A nanobody against a DUF4160 domain-containing protein

The surface this nanobody covers runs from a loop and a short strand onto a neighbouring helical stretch of its target, a DUF4160 domain-containing protein from Betaproteobacteria. All structures and binding effects here are model predictions, and experiments might show otherwise.

Target sequence: MAPTIVRDGQFRLFFFSREEKRIHVHVAHPDGEAKFWLMPEVTLAVNMGLSPLQLRQAQAVVDAHFTEIEDAWRRHFGS

Starting nanobody: EVQLQASGGGLVQAGGSLRLSCAASGRTSSTDSVAWFRQAPGKEREFVTAIRGIRGFTSYTDSVKGRFTISRDNAKNTVYLEMNSLKPEDTAVYYCATGFILQLEDLRRDGGYDYWGQGTQVTVSS

In silico complex, binder last:
Amino acid sequence: MAPTIVRDGQFRLFFFSREEKRIHVHVAHPDGEAKFWLMPEVTLAVNMGLSPLQLRQAQAVVDAHFTEIEDAWRRHFGS
Amino acid sequence: EVQLQASGGGLVQAGGSLRLSCAASGRTSSTDSVAWFRQAPGKEREFVTAIRGIRGFTSYTDSVKGRFTISRDNAKNTVYLEMNSLKPEDTAVYYCATGFILQLEDLRRDGGYDYWGQGTQVTVSS
């Protein structure tokens, strides 16, 4: 299980892929998971089982923690 | 459900300015983006500009860059379109629309927006 960057409600944010250079974050929820790109804007990359409402909530969580995720990315992957 | 009210249109001379407003009510938390589209008589509706998400990412069609500015007042649930250096080809009915934009390719597309205002006429005389 990849280490958690942030927990916000039912959402757990973590990094997964070592080979993906494009800054991203995974968002886990009891009902599924989604991957979001951070640049140039927070956008959905992959959805695995989240509803439209949950995707909106997940995107809002990523936006709210944008700087924290960006800083964690740099520390974790050195870029 | 979200209701949108577009206002601020009118008749101006070329080179003039107008400010459009798009006021939102209802379940506004269900959307994160507002766009302006316009439709001239006999032409297809076209994208003008949008503002997206909490961080306020903006996009403009090339023909309005540097002349139009989109902005947002979240306390009033209102989006503004400030139009300067107006040209006769800007003449159109301007519609505001709102939706939740998950992927940026949908930002400029009619299909990205679930709720639409009635539109406001902008007429630019030569």
């Amino acid at each position: 299980m990849a280490p958690t960057i942030v927990r916000d409600g039912q959402f757990r944010l973590f990094f997964f892929s070592r080979e993906e250079k494009r800054i991203h974050v995974h968002v886990a929820h009891p009902d599924g998971e989604a991957k979001f790109w951070l640049m140039p804007e927070v956008t959905l990359a992959v959805n695995m089982g989240l509803s439209p409402l949950q995707l909106r909530q997940a995107q809002a969580v990523v936006d709210a923690h944008f700087t924290e995720i960006e800083d964690a990315w740099r520390r974790h992957f050195g870029s | 459900e979200v209701q949108l009210q577009a206002s601020g249109g009118g008749l101006v001379q070329a080179g003039g300015s107008l400010r459009l407003s798009c006021a939102a009510s209802g379940r506004t938390s269900s959307t994160d983006s507002v766009a302006w589209f316009r439709q001239a008589p006999g032409k297809e509706r076209e994208f003008v500009t949008a503002i997206r998400g909490i961080r306020g990412f903006t996009s403009y069609t090339d023909s309005v860059k540097g002349r139009f500015t989109i902005s947002r007042d979240n306390a009033k649930n209102t989006v503004y379109l400030e139009m300067n250096s107006l040209k006769p080809e800007d003449t159109a009915v301007y519609y505001c629309a709102t939706g939740f934009i998950l992927q940026l390719e949908d930002l400029r597309r009619d299909g990205g927006y679930d709720y639409w205002g009635q539109g406001t006429q902008v007429t630019v005389s030569s």

Numbering is sequential along each chain and follows no antibody scheme. Replacements are always in the nanobody, whose binding loops are CDR1, CDR2 and CDR3. Each mutant is made from and compared with the parent, the best design up to that point.

Is Asp32Ser likely to hurt the interaction with the target?

Prediction: Yes, it likely hurts it. In CDR1, Asp32 hydrogen-bonds to target Gln59. Serine is shorter and may not reach, though the mutant cannot be placed reliably enough to tell.

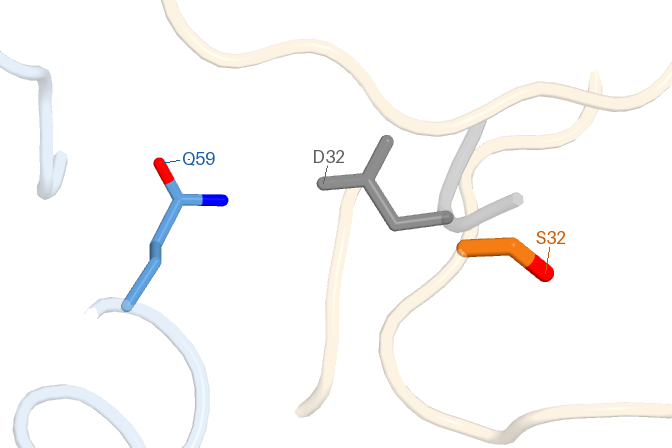
Asp32Ser beside target Gln59, with the old side chain gray, the new one orange and the target's residues blue. Dashes in these pictures mark polar contacts in a single prediction; a bond that most other predictions lack is treated as absent in the text.

Can Arg55Met with Leu102Trp be regarded as beneficial for engaging the target?

Prediction: No, the pair is expected to be highly detrimental. Arg55 in CDR2 forms salt bridges with target Glu41 and Asp63, which neutral methionine cannot do. Tryptophan may also crowd target Leu44 and Leu55, where Leu102 of CDR3 rests. No dependable pose emerges, and the blame cannot be divided.

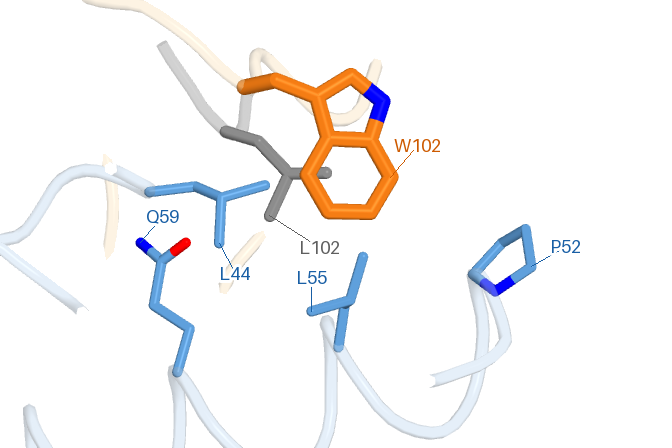
Leu102Trp with target Leu44, Pro52, Leu55 and Gln59.

Should the Leu102Glu mutant bind worse than the parent?

Prediction: Yes, it is expected to bind worse. Leu102 pairs its backbone with target Leu44 and lays its side chain against Leu44 and Leu55. The mutant's placement is uncertain, but a negative charge probably suits this greasy patch poorly.

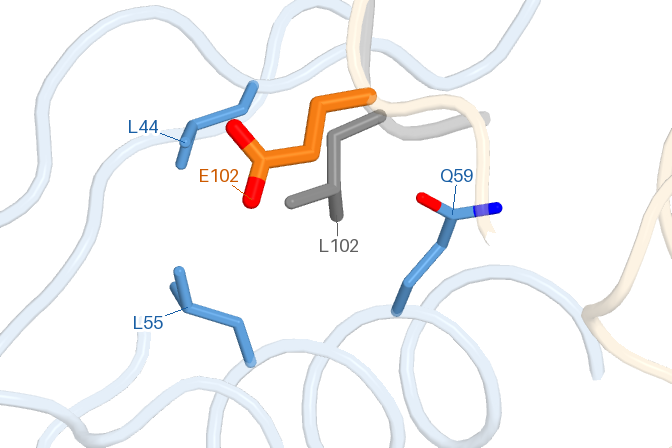
Leu102Glu with target Leu44, Leu55 and Gln59.

Do Ser29Lys, Phe100Met and Leu104Arg together weaken or strengthen the grip?

Prediction: They weaken the modelled grip greatly. Ser29 in CDR1 has no lasting contact, while in CDR3, Phe100 lies against target Arg56 and Gln59, and Leu104 against target Glu41 and Thr43. Disturbing both packing sites may be the cause, but there is no trustworthy pose to check.

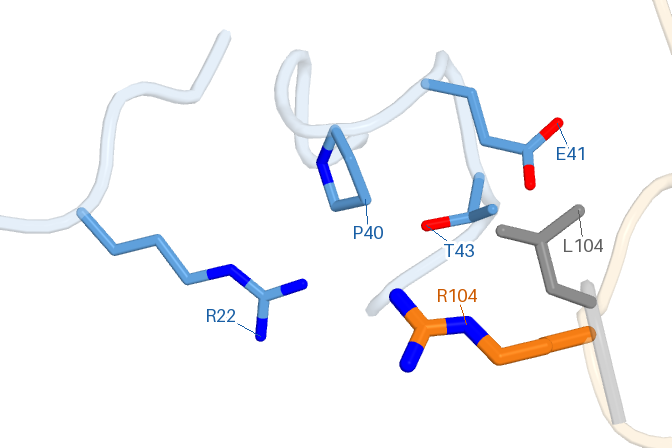
Leu104Arg with target Arg22, Pro40, Glu41 and Thr43.

Should I prioritize a mutant with Arg27Ser, Ile54Phe and Ile101Phe?

Prediction: No particular reason; computed binding is about unchanged. Serine removes a positive CDR1 charge near target Arg56, but Phe54 in CDR2 only grazes target Asp63, where isoleucine packed. Position 101 in CDR3 still just brushes target Gln59. The nanobody's Thr31 and Gln103 gain contacts while Arg55 loses its Asp63 salt bridge, so the effects may cancel.

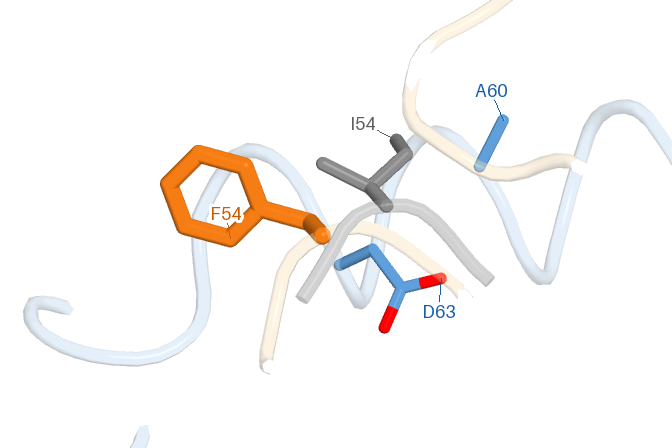
Ile54Phe with target Ala60 and Asp63.

Is Phe57Met likely to hurt the interaction?

Prediction: Yes, it probably does. Phe57 in CDR2 rests on Glu41 in the target's loop. Flexible methionine may be a poor substitute for a flat ring, although the model settles on no clear pose.

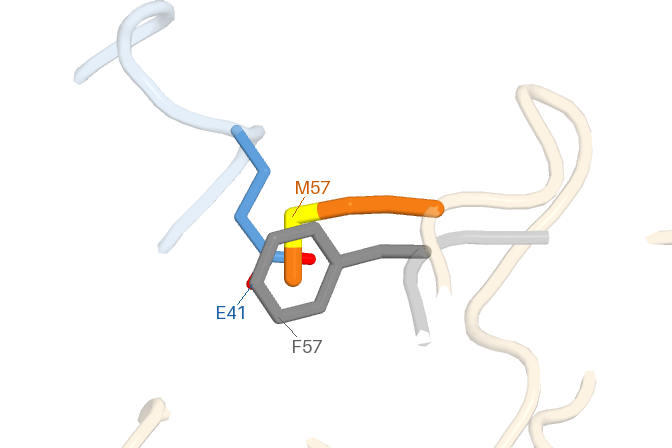
Phe57Met beside target Glu41.

Can Ile54Pro with Asp110Glu be regarded as beneficial?

Prediction: Yes, the pair is computed to be beneficial, and this mutant becomes the parent. Proline keeps isoleucine's packing against target Asp63, and position 110 in CDR3 has no stable contact either way. The backbone of nanobody Ile101 gains a hydrogen bond to target Gln59, while Ser30 loses one to target Arg56. Proline may steady CDR2, but neither replacement is tested alone.

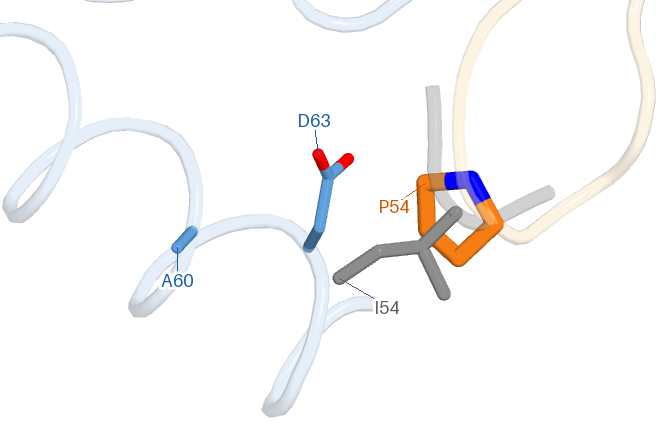
Ile54Pro with target Ala60 and Asp63.

Should a mutant with Asp32Glu, Arg52Lys and Leu102Tyr bind worse than the parent?

Prediction: No, it is expected to bind far better, and all three are carried forward. Tyr102 keeps the backbone pairing with target Leu44, packs against Leu44, Leu55 and Gln59, and adds a hydrogen bond to the backbone of target Arg56. Nanobody Gln103 now bonds to the Leu44 backbone too. Glu32 gives up the Gln59 bond, and Lys52 in CDR2 trades a salt bridge with target Glu41 for packing, still bonding to the backbone of target Val42. Tyrosine's ring and hydroxyl offer a plausible explanation, but the gain belongs to the trio.

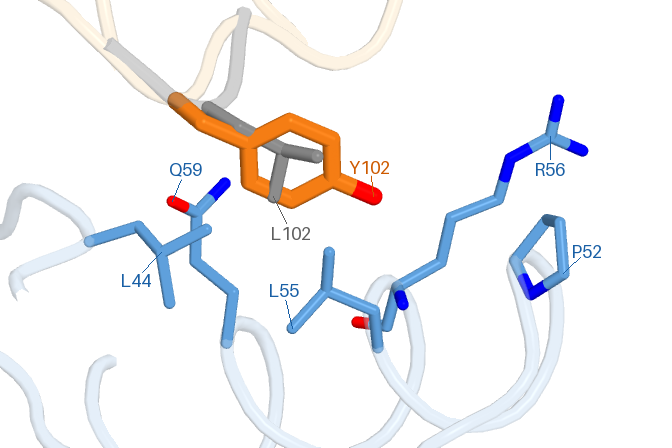
Leu102Tyr with target Leu44, Pro52, Leu55, Arg56 and Gln59.

Does Pro54Leu weaken or strengthen the grip?

Prediction: Neither; the modelled grip is essentially unchanged, and proline stays. Leucine extends the packing from target Asp63 to Ala64. Nanobody Arg55 loses its salt bridge and backbone bond to Asp63, perhaps offset by a new salt bridge from Lys52 to target Glu41.

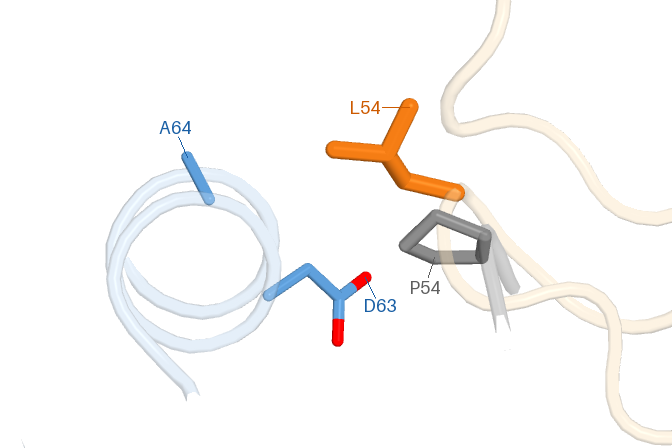
Pro54Leu with target Asp63 and Ala64.

Should I prioritize Thr31His?

Prediction: There is no particular reason to, as expected binding stays about level. Thr31 in CDR1 leans on target Asp63. Histidine adds a hydrogen bond to it and touches target Ala60, yet these extra contacts bring no clear advantage.

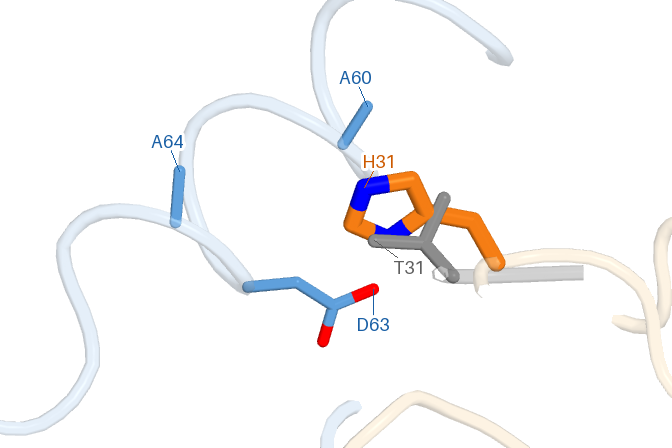
Thr31His with target Ala60, Asp63 and Ala64.

Are Phe57Leu and Asp114Tyr together likely to hurt the interaction?

Prediction: Yes, they likely hurt it. Phe57 covers target Pro40 and Glu41, whereas leucine reaches only Glu41. Position 114 in CDR3 stays clear of the target, so the missing ring is the likelier cause, in line with Phe57Met.

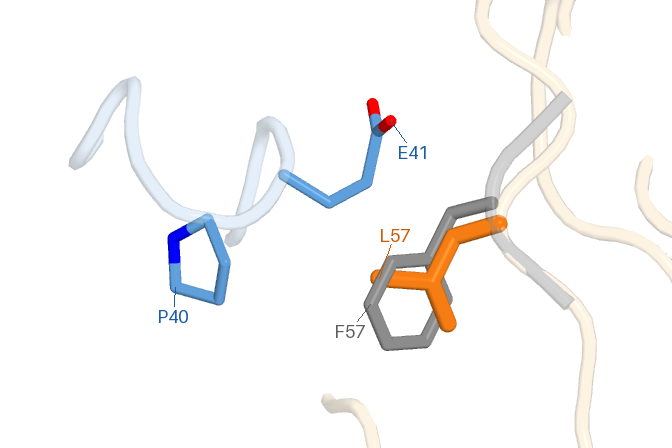
Phe57Leu with target Pro40 and Glu41.

Can Pro54Asn, Phe100Gly and Asp114Ser together be regarded as beneficial?

Prediction: No, they are expected to be detrimental. Glycine all but abandons the packing of Phe100 on target Arg56. Asn54 still meets target Asp63, but nanobody Arg55 loses its salt bridge and backbone bond there, and Ser114 makes no steady contact. New CDR1 contacts, including a salt bridge from Glu32 to Arg56, apparently fail to compensate.

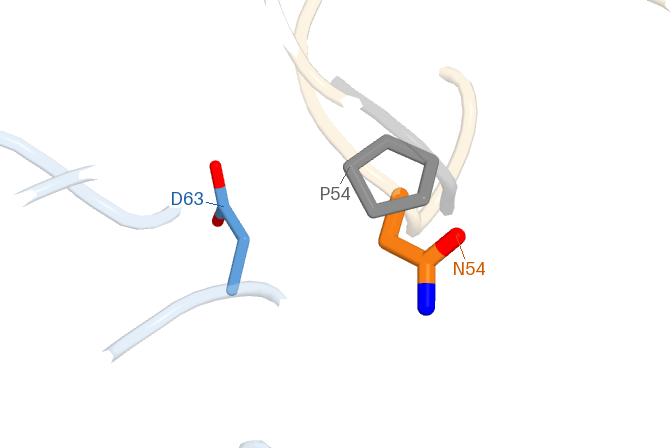
Pro54Asn beside target Asp63.

Should the mutant with Thr31Ser and Tyr102His bind worse than the parent?

Prediction: No, it should bind about the same in the model, so the parent stays. His102 preserves the backbone pairing and the packing on target Leu44 and Leu55, hydrogen-bonding to target Gln59 in place of the Arg56 backbone. Ser31 swaps packing on target Asp63 for a hydrogen bond. Another polar ring seems acceptable at 102.

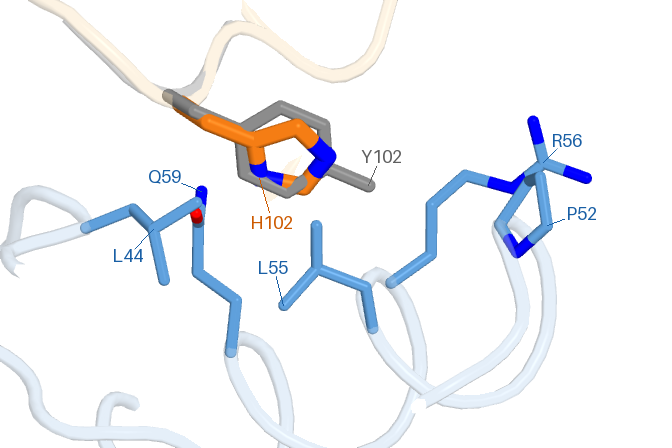
Tyr102His with target Leu44, Pro52, Leu55, Arg56 and Gln59.

Do Arg55Tyr and Leu104Phe together weaken or strengthen the grip?

Prediction: They sharply weaken the computed grip, and no reliable pose is found. Tyrosine cannot reproduce the salt bridges from Arg55 to target Glu41 and Asp63. Phenylalanine may also fit poorly where Leu104 meets target Pro40 and Thr43.

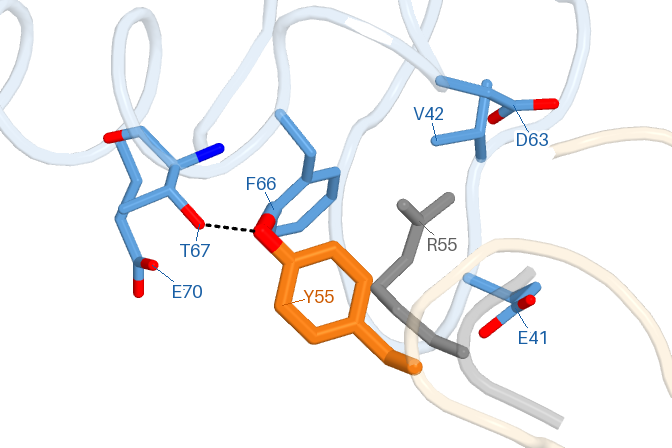
Arg55Tyr with target Glu41, Val42, Asp63, Phe66, Thr67 and Glu70.

Should I prioritize Ser30Pro?

Prediction: Yes, prioritize it; predicted binding rises, making this the new parent. Neither serine nor proline at this CDR1 position holds a contact with the target, but neighbouring Thr31 gains a hydrogen bond to target Asp63. Proline restricts the backbone and may help set the loop's shape. Since Thr31His adds such a bond without benefit, the bond alone is a doubtful explanation.

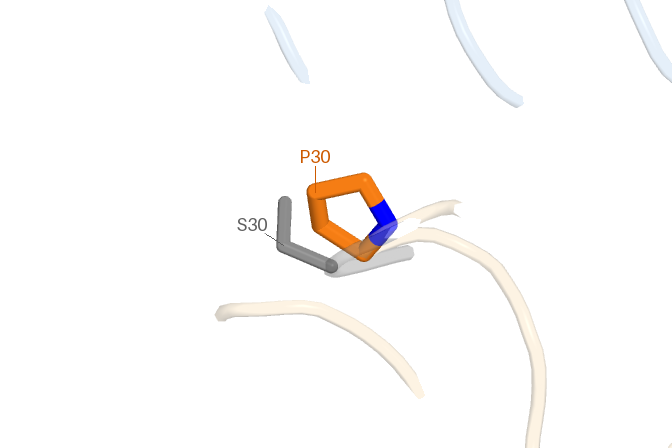
Ser30Pro, with no target residue close enough to be drawn.

Is Pro54Phe likely to hurt the interaction?

Prediction: Yes, it likely hurts it badly. Phenylalanine still lies against target Asp63, but nanobody Thr31 and Arg55 lose their hydrogen bonds to that residue, and Arg55 its salt bridge. The ring may crowd this cluster. However, leucine breaks the same Arg55 bonds at no evident cost, and Phe54 is tolerated in an earlier triple mutant, so the penalty seems to depend on context.

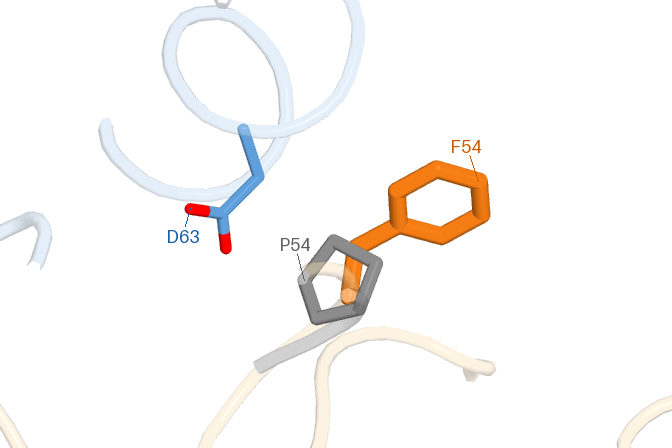
Pro54Phe beside target Asp63.

Can Thr31Asn, Phe100Leu and Tyr102Leu together be regarded as beneficial?

Prediction: No, they are computed to be strongly detrimental. Asn31 retains target Ala60 but lets go of Asp63, while Leu100 still packs against target Arg56. Leu102 keeps the backbone pairing but loses tyrosine's contacts with Arg56, and nanobody Gln103 loses its bond to target Leu44. This fits a preference for a polar ring at 102 without isolating it.

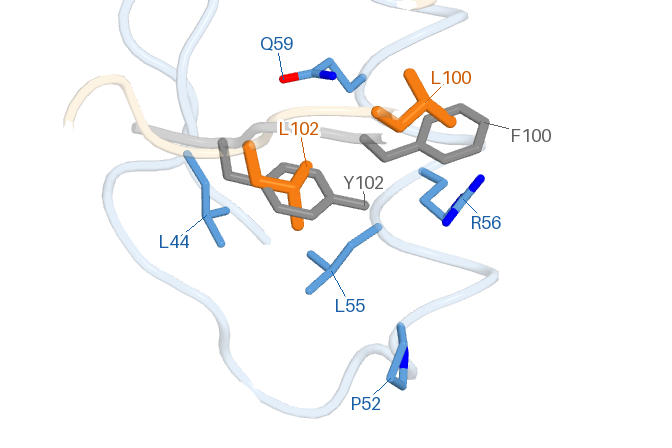
Tyr102Leu and Phe100Leu with target Leu44, Pro52, Leu55, Arg56 and Gln59.

Should the Arg55Gln mutant bind worse than the parent?

Prediction: Yes, worse binding is expected. Glutamine still rests on target Phe66 and hydrogen-bonds to Asp63, but the salt bridges to Glu41 and Asp63 disappear. Nanobody Lys52 picks one up with Glu41, apparently too little. This single replacement suggests that the positive charge at 55 matters.

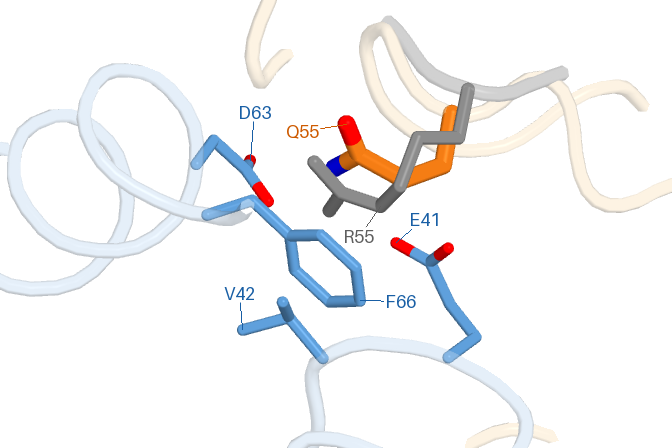
Arg55Gln with target Glu41, Val42, Asp63 and Phe66.

Does Phe57Tyr weaken or strengthen the grip?

Prediction: Neither; the predicted grip hardly moves, and phenylalanine stays. Tyrosine covers target Pro40 and Glu41 just as before, suggesting that the ring does the work and the hydroxyl adds little.

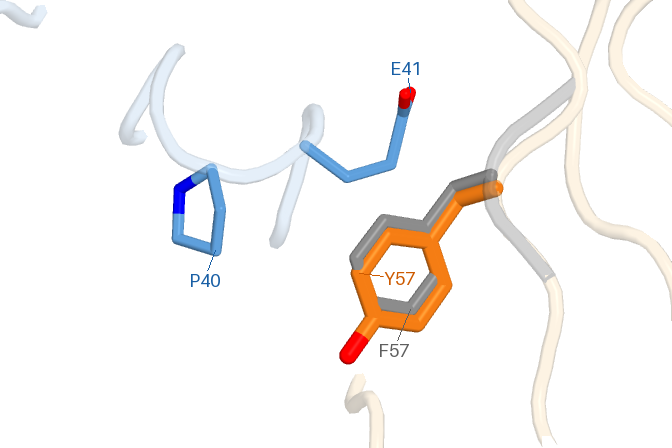
Phe57Tyr with target Pro40 and Glu41.

The best design overall carries Ser30Pro, Asp32Glu, Arg52Lys, Ile54Pro, Leu102Tyr and Asp110Glu. It is predicted to bind far better than the starting nanobody, with a confidently modelled interface.

Final nanobody: EVQLQASGGGLVQAGGSLRLSCAASGRTSPTESVAWFRQAPGKEREFVTAIKGPRGFTSYTDSVKGRFTISRDNAKNTVYLEMNSLKPEDTAVYYCATGFIYQLEDLRREGGYDYWGQGTQVTVSS

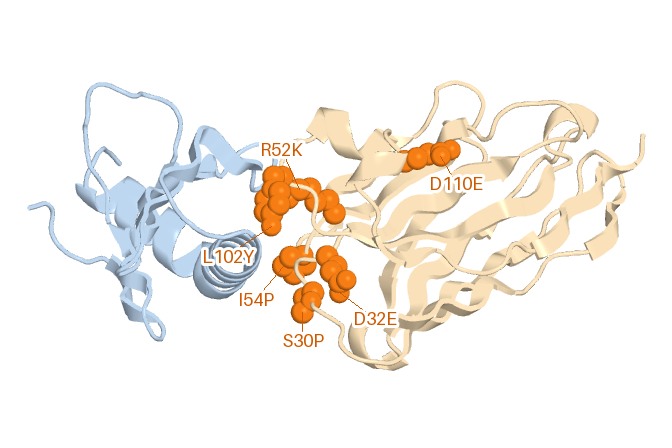
The whole final complex, with the target pale blue, the nanobody pale orange and side chains that differ from the start as orange spheres.

On the target's acidic side, the predictions favor arginine at nanobody position 55, bridging Glu41 and Asp63 and resting on Phe66. They also favor phenylalanine or tyrosine at 57, over target Pro40 and Glu41. Nearby, nanobody Lys52 bonds to the target Val42 backbone, and threonine or histidine at 31 meets target Asp63. Proline is favored at 30, probably for loop shape, and suits 54, where leucine does about as well.

Where the target's strand meets its helix, the predictions favor a polar ring at 102, tyrosine or apparently histidine, covering target Leu44 and Leu55 while the backbones pair. Phe100 on target Arg56 and Leu104 on target Thr43 seem worth keeping, though each is only ever replaced alongside other residues. The changes to avoid, by these predictions, are a neutral residue at 55, a non-aromatic one at 57, a negative charge at 102 and, in the final design, phenylalanine at 54.